Q: The target is signal peptidase I from Mesobacillus foraminis.
Target sequence: MLFDQSTVELFKSTIQKDGYLILPSMGNSMFPLIQQGNLCRFVSCQAVEMKKGDVVLYYSKTGQIIAHRFVEMKFMNDTSYFYLKGDTNLGFDAPIKEHQIIGKLVSIQKGDRDVHSNGLALDLWGKLVIAIPALSGILRKYLNCKTHYQF
Starting nanobody, numbered straight along the chain: QVQLVESGGGLVQAGGSLRLSCAASGRTFNIRYMGWFRQAPGKEREFVAAIRWSDGSTYYADSVKGRFTISRDNAKNTVYLQMNSLKPEDTAVYYCAALLIVGLYDGGEFYAYWGQGTQVTVSS

Predicted structure:
Amino acid sequence: MLFDQSTVELFKSTIQKDGYLILPSMGNSMFPLIQQGNLCRFVSCQAVEMKKGDVVLYYSKTGQIIAHRFVEMKFMNDTSYFYLKGDTNLGFDAPIKEHQIIGKLVSIQKGDRDVHSNGLALDLWGKLVIAIPALSGILRKYLNCKTHYQF
Amino acid sequence: QVQLVESGGGLVQAGGSLRLSCAASGRTFNIRYMGWFRQAPGKEREFVAAIRWSDGSTYYADSVKGRFTISRDNAKNTVYLQMNSLKPEDTAVYYCAALLIVGLYDGGEFYAYWGQGTQVTVSS
């Protein structure tokens, strides 16, 4: 399962040509907003356009493509570092640099329904999950409990 | 598991043409993209061209737009790269790749399978 930095170029080319990139979700780190099997739509995103609470698609140094919530940017040693976390995660991801950014989430298809990321309720959710770290812990505990009882 | 077999590389004069082929075999029903990447000596591997398998949409790096054409034969699970107006800067090892189960990583399986590569050398 080894994506490299050249596959980022393919995804950026897809966004350039089509105006968007659609990827299926394969996990629960953005529960309940993004659930497994949802189809996520991403558009281009410049670092200067990123706002706290945006869900940003990026390429990790370990060869993964990840969509997590943008929290803050820090400028250190003449370099901008971007800090993101999953909604169910207590800690930040490893900081990323601007070139790792692929796009930002604009909508989620959940079966026959489309949910837009900039809708009022979901914008409020993004702000709440950042402002209240304990909420991430509660969500993680819920998911761990659910997995335990399913065995 | 997907096996990729590349062919068609070689030596060509600047301004000339080559056609690369890549045949996929094995568990091909999960392929989301198939395409070509290249790596010149001392450089990082870069994207060249790809086809999205679901609808046949094509994507190109800016450096090859208008000169290269990617196509496919669904019956043979094969992609082709027609390379026209070749330049010395196109000299590289060309890798076929198949991207399977492309999705957001969070505990799922995401695969990129790579061919062995075929050398393309464009002489001035």
The structures and the effects on binding discussed here all come from computation; none has been measured at the bench. Take the starting nanobody as the first baseline. The first variant is F29S + I101F, one swap in CDR1 and one in CDR3. Is predicted binding to the target increased, decreased or unchanged?

A: Unchanged, by prediction, so the baseline stays as it is. Phe29 has no lasting contact with the target, and neither does Ser29. In CDR3, Ile101 only grazes the target's Met26, while Phe101 lies against Leu23, a strand residue. That is one more hydrophobic contact, yet it doesn't shift the ranking, and the contacts don't show why.

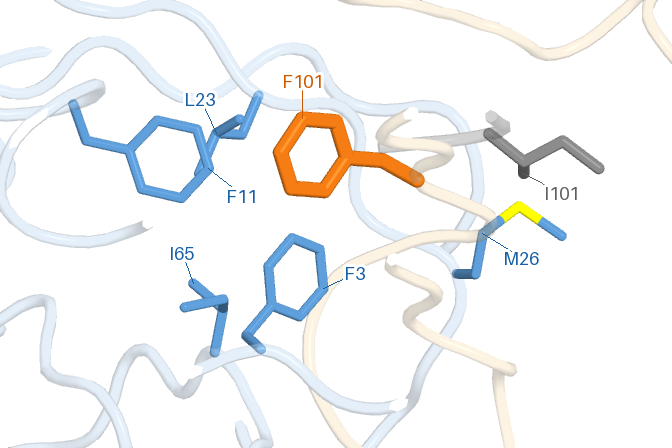
Close-up of I101F, with the old side chain in gray, the new one in orange and target residues Phe3, Phe11, Leu23, Met26 and Ile65 in blue. Dashes in these pictures mark polar contacts in a single prediction; the discussion ignores those that don't recur across predictions.

Q: Next, on the same baseline, Y59F + V102I + G103I. Could these give the binder a tighter hold on the target?

A: No, a looser hold is predicted, and the baseline is kept. Tyr59, in CDR2, packs against the target's helical Leu10, Thr14, Lys17 and Asp18, and hydrogen-bonds to Asp18. Phe59 keeps most of that packing and adds Ser13, but loses Asp18 altogether. In CDR3, residue 102 moves from Phe11 to Met26. Ile103 gains a good deal, packing on Leu23, Pro24 and neighbors and pairing its backbone with Pro24 and Met26, while Leu104 gives up its own contacts with Leu23, Pro24 and Cys40. A likely cost is the missing hydroxyl at 59, since phenylalanine can't hydrogen-bond to Asp18, though three swaps came together.

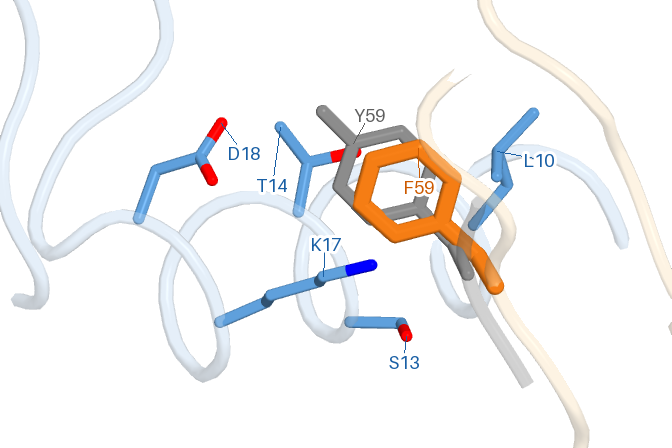
Close-up of Y59F, showing target residues Leu10, Ser13, Thr14, Lys17 and Asp18.

Q: How would you characterise the impact of Y59R + G103S on the bound state?

A: The bound state is destabilised, and by a wide margin, according to the prediction. The baseline stands. The model no longer settles on a reliable placement for the complex, so there are no new contacts to read. What is at stake is clear from the old ones: Tyr59 holds Leu10, Thr14, Lys17 and Asp18, whereas Gly103 merely brushes Pro24, Met26 and Ile65. Arginine probably suits position 59 poorly because it replaces an aromatic ring with a positive charge close to the target's Lys17. The share owed to G103S can't be separated.

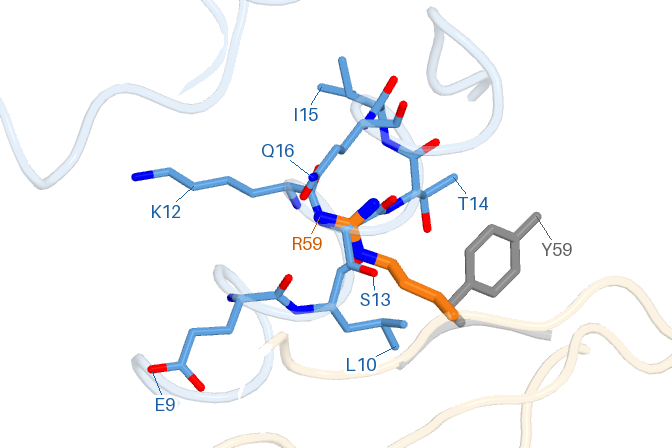
Close-up of Y59R, the variant laid onto the earlier design's pose, with target residues Glu9, Leu10, Lys12, Ser13, Thr14, Ile15 and Gln16.

Q: Good or bad for binding: Y59Q + L104Y?

A: Bad, and strongly so in the prediction; the baseline doesn't change. Again the complex can't be placed with any certainty. Both swaps hit busy positions. Tyr59 has the helix contacts already described, and Leu104, in CDR3, sits among the target's Leu23, Ser25, Cys40, Phe42 and Ala67 while its backbone pairs with Pro24. Tyrosine is larger than leucine and carries a polar hydroxyl, so it may fit poorly in those mostly hydrophobic surroundings. Nothing here tells how much of the damage comes from each swap.

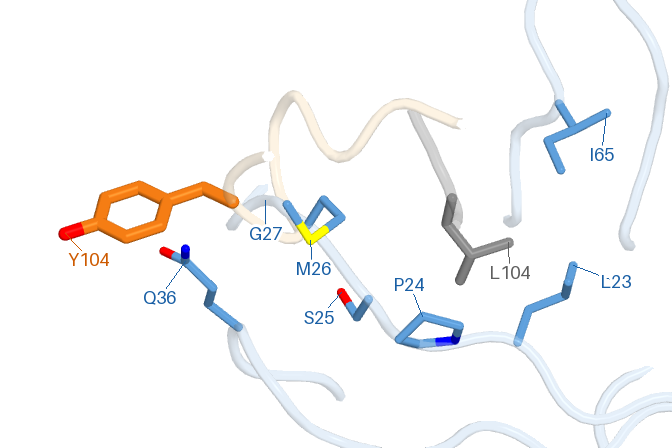
Close-up of L104Y, the variant laid onto the earlier design's pose, with target residues Leu23, Pro24, Ser25, Met26, Gly27, Gln36 and Ile65.

Q: Would A50H + G103H + A112V be a gain or a loss for binding to the target?

A: A loss, and a large one as modelled, so the baseline remains. This variant has no trustworthy pose either. Ala50, in CDR2, is a small side chain resting on the target's Leu10. Gly103 and Ala112, both in CDR3, make only glancing contacts, the latter with Met1 and Leu2. Histidine is bulkier and more polar than alanine, which may be awkward against Leu10. That is only a suspicion, as the three swaps were never tried apart.

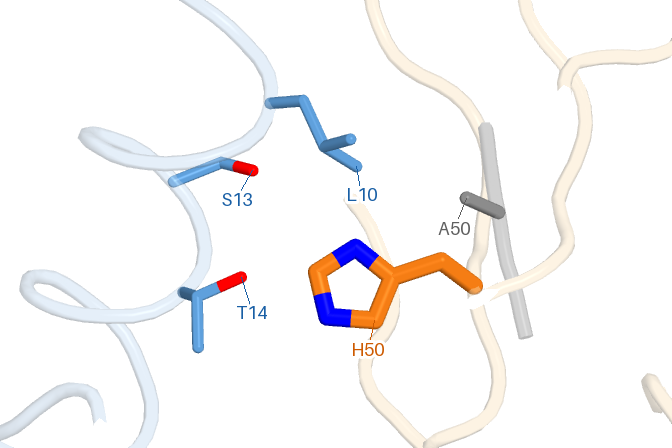
Close-up of A50H, showing target residues Leu10, Ser13 and Thr14.

Q: How does T58W + D106S rate: binding increased, decreased or unchanged?

A: Unchanged, the model suggests, and the baseline is retained. Residue 58, in CDR2, hydrogen-bonds to the target's Lys17 through its own backbone, and Trp58 does the same, so the new side chain leaves that contact alone. Asp106, in CDR3, hydrogen-bonds to the backbone of Ser29 and packs on it; Ser106 reaches nothing steadily. Leu104 also loses its backbone pairing with Pro24. With the ranking level despite those losses, the Asp106 contact was perhaps contributing little.

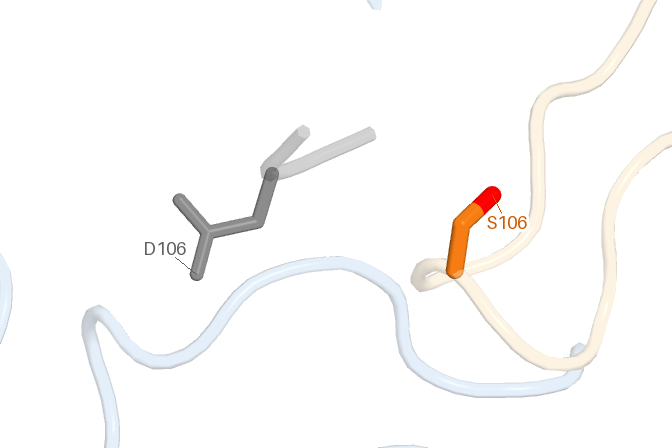
Close-up of D106S, the old binder laid onto the new pose, with no target residue close enough to be drawn.

Q: Now two CDR3 swaps, Y105M + G108P. Could they tighten the hold on the target?

A: No, the predicted hold is far looser, and the baseline stays. The complex loses any dependable placement. Before the change, Tyr105 pairs backbone to backbone with the target's Ile65, and Gly108 has no steady contact. The contacts therefore don't single out a culprit. One plausible reason is that proline is much more rigid than glycine and may keep the loop from taking its earlier shape.

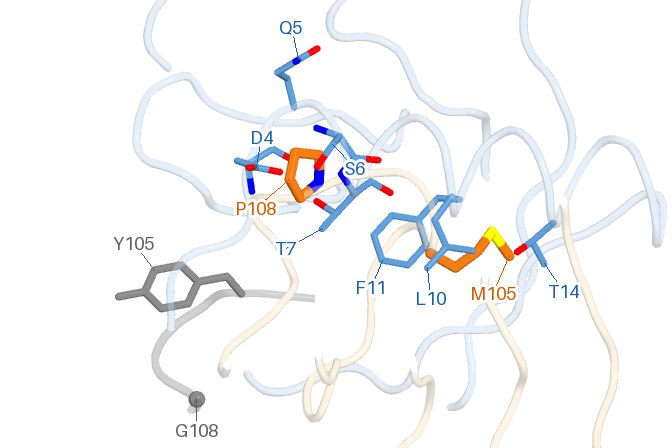
Close-up of Y105M and G108P, the variant laid onto the earlier design's pose, with target residues Asp4, Gln5, Ser6, Thr7, Leu10, Phe11 and Thr14.

Q: What does R32I + F110L + A112I do to the bound state?

A: The bound state is stabilised, in the model's estimate, and all three swaps are carried into a new baseline. In CDR1, Arg32 only skims the target's Pro24, while Ile32 packs on it. In CDR3, Phe110 touches Phe3 alone, whereas Leu110 reaches Phe3, Met26 and Ile65. Ile112 packs on Leu2 and Phe3, which Ala112 hardly did. The pose shifts too: Leu99 gains Phe11, while Phe37, Tyr59 and Leu104 each drop a contact. The likely benefit is more hydrophobic surface against a hydrophobic part of the target, but the credit belongs to the set.

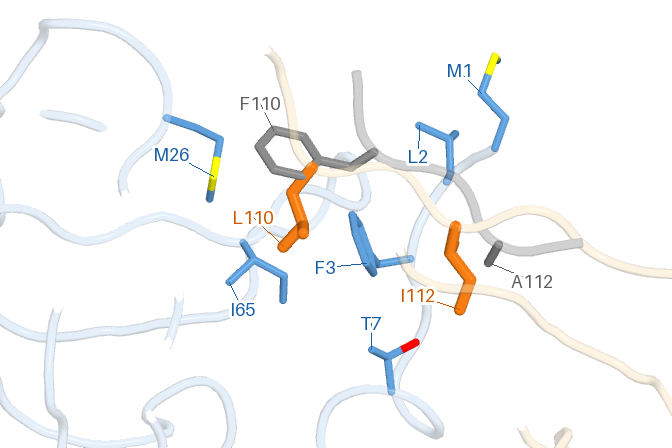
Close-up of F110L and A112I, showing target residues Met1, Leu2, Phe3, Thr7, Met26 and Ile65.

Q: On that new baseline, is R52Y + L110W good or bad for binding?

A: Bad, the prediction says, so the baseline is unchanged. Arg52, in CDR2, forms a salt bridge with the target's Asp18; Tyr52 just grazes Ile22. Trp110 doesn't lack contacts. It packs on Phe3, Leu23, Pro24 and Met26, and its side chain hydrogen-bonds to the backbone of Pro24, though it leaves Ile65. Tyr33 also gains Phe11. The lost charge pairing with Asp18 may outweigh these gains, but the two swaps aren't separated.

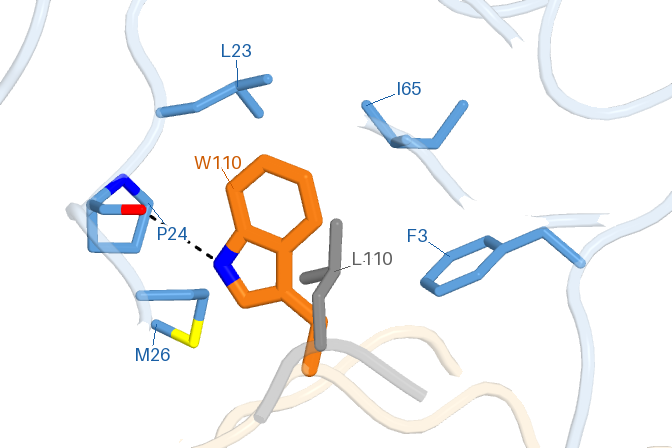
Close-up of L110W, showing target residues Phe3, Leu23, Pro24, Met26 and Ile65.

Q: Would Y33R + Y59R be a gain or a loss?

A: A heavy loss, as computed, and the baseline holds. The model finds no pose it can stand behind. Tyr33, in CDR1, packs on the target's Leu10 and hydrogen-bonds to Thr14; Tyr59 packs on Thr14, Lys17 and Asp18 and hydrogen-bonds to Asp18. Together the swaps remove two aromatic rings from the same helical stretch and put two positive charges near Lys17, which is a reasonable guess at the trouble. Which arginine does more harm is unknown.

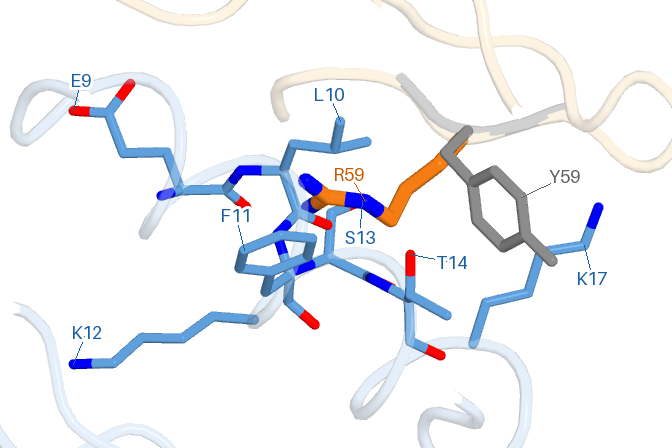
Close-up of Y59R, the variant laid onto the earlier design's pose, with target residues Glu9, Leu10, Phe11, Lys12, Ser13, Thr14 and Lys17.

Q: Then Y105S + D106N, neighbors in CDR3. Increased, decreased or unchanged?

A: Unchanged in predicted binding, and the baseline stays put. In the current pose Tyr105 scarcely meets the target's Gln36, and Ser105 has no lasting contact. Asp106 and Asn106 both skim Gly27, Asn28 and Gln36, with Asn106 also brushing Thr147. Tyr111 loses its packing on Met1. Since neither position has a firm contact to lose, a level result is unsurprising.

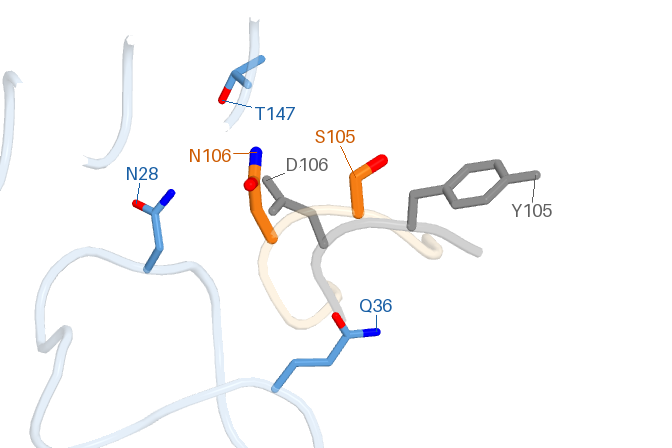
Close-up of Y105S and D106N, showing target residues Asn28, Gln36 and Thr147.

Q: Could D55S + I101F give the binder a tighter hold?

A: Yes, a tighter hold is predicted, and both swaps join the baseline. Residue 55, in CDR2, has no steady contact before or after. At 101, isoleucine and phenylalanine both pack on the target's Pro24. The other changes lie around them: Tyr33 gains Phe11, Leu110 gains Leu23, and Arg52 exchanges its salt bridge with Asp18 for a side-chain hydrogen bond to the backbone of Ile22. Phe101 may help by offering a broader hydrophobic face. Still, I101F alongside F29S left the ranking level on the starting design, so its effect seems to depend on the company it keeps.

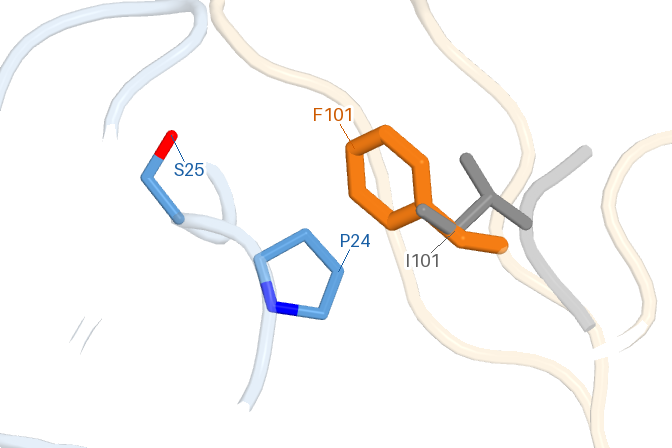
Close-up of I101F, showing target residues Pro24 and Ser25.

Q: How does Y105A + L110Q affect the bound state?

A: It is destabilised, the prediction indicates, and the baseline is kept. Leu110 packs on the target's Phe3, Leu23, Pro24 and Met26. Gln110 keeps Phe3, adds Gln64 and hydrogen-bonds through its side chain to the backbone of Ile65, but leaves the other three. Tyr105 packs on Thr147; Ala105 instead packs on Gly27, Ser29 and Met30 and gains backbone hydrogen bonds to Met26 and Ser29. The pose shifts, and Gly108 loses its backbone pairing with Gly27. A polar glutamine is probably a poor stand-in for leucine in such hydrophobic surroundings, though Y105A may share the blame.

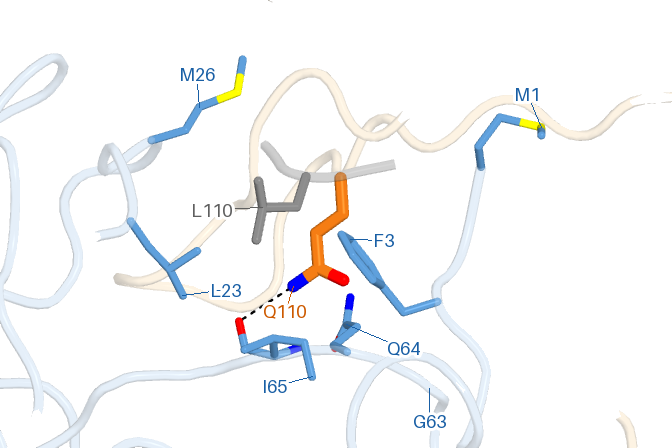
Close-up of L110Q, showing target residues Met1, Phe3, Leu23, Met26, Gly63, Gln64 and Ile65.

Q: Good or bad: I32V + Y59F + I112K?

A: Bad, and severely so in the model; the baseline is untouched. Val32 loses the packing on the target's Pro24. Phe59 again forfeits the hydrogen bond to Asp18, despite packing on Leu10 and Ser13. Ile112 sits on Phe3, whereas Lys112 forms a salt bridge with Asp4. In the shifted pose, framework Arg45 loses its own salt bridge with Asp4, and Phe47 loses its backbone hydrogen bond to Glu9. Lysine's charge thus seems to replace an existing pairing rather than add one. No single swap can be held responsible.

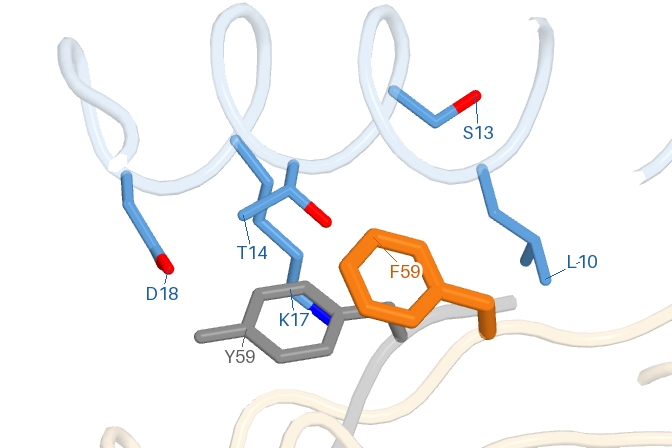
Close-up of Y59F, showing target residues Leu10, Ser13, Thr14, Lys17 and Asp18.

Q: And L99V + G103Y, both in CDR3: a gain or a loss?

A: A gain, by prediction, and both swaps are carried forward. The contacts don't plainly explain it. Val99 keeps the target's Phe3 but gives up Phe11, and Tyr103 barely reaches Gln36, where Gly103 had nothing steady. Framework residues Phe37 and Trp114 both gain packing on Thr7. Against that, Ile32 loses Pro24, Ala50 loses Leu10, and Leu104 loses a backbone hydrogen bond to Gln36.

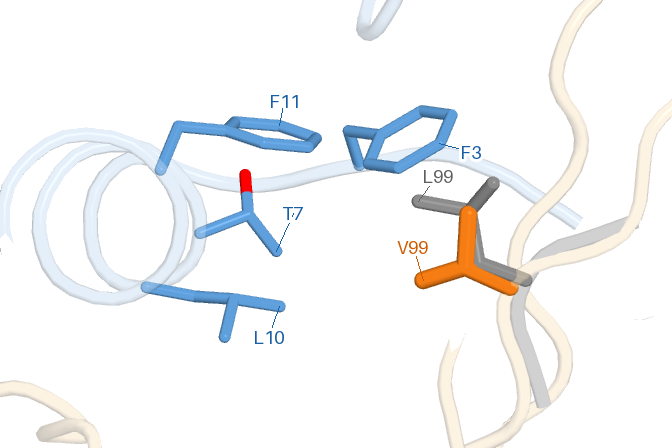
Close-up of L99V, showing target residues Phe3, Thr7, Leu10 and Phe11.

Q: Which design ends up best overall?

A: This last one, carrying R32I, D55S, L99V, I101F, G103Y, F110L and I112 in place of Ala112. It is predicted to bind far better than the starting nanobody, with a confidently modelled interface.
Final sequence: QVQLVESGGGLVQAGGSLRLSCAASGRTFNIIYMGWFRQAPGKEREFVAAIRWSSGSTYYADSVKGRFTISRDNAKNTVYLQMNSLKPEDTAVYYCAAVLFVYLYDGGELYIYWGQGTQVTVSS

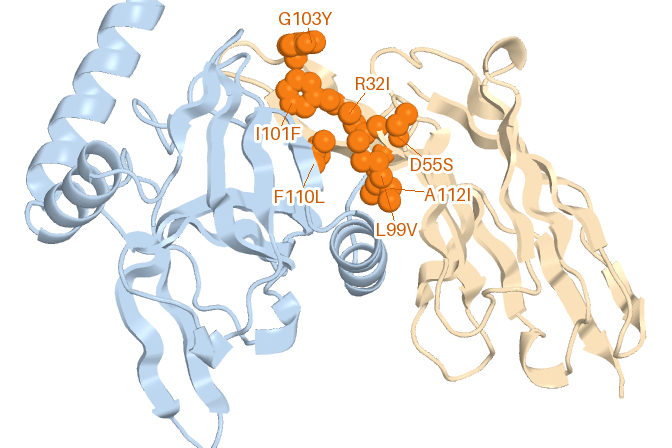
The whole final complex, with the target in pale blue, the binder in pale orange and the side chains that differ from the start as orange spheres.

Q: So what does this target want from a binder?

A: The predictions favor two kinds of contact. Along the target's helical stretch from Leu10 to Asp18, they favor tyrosine at 59, which offers both a ring and a hydroxyl. Phenylalanine, arginine and glutamine there all came with weaker predicted binding, though always beside other swaps. Tyr33 complements it on Leu10, Phe11 and Thr14; its one replacement, arginine, was tried only with Y59R.

Around Phe3, Leu23, Met26 and Ile65, they favor hydrophobic side chains: leucine at 110, isoleucine at 112, valine at 99, and phenylalanine at 101 against Pro24. At 110, both tryptophan and glutamine came with losses, so size and polarity may each matter, but neither was tested alone.

Charge pays where it has a partner. Arg45 pairs with Asp4 in the final design, and adding Lys112 nearby disrupted that pairing. Arg52 is worth keeping, with less certainty, as it can reach either Asp18 or the backbone of Ile22.

Positions 58 and 106 look tolerant, judging by level results. Position 105 is unclear: serine was neutral, while methionine and alanine appeared only in losing pairs. The things to avoid, on this evidence, are arginine at 59, lysine at 112 and, more tentatively, proline at 108, where the final design's glycine pairs its backbone with Gly27.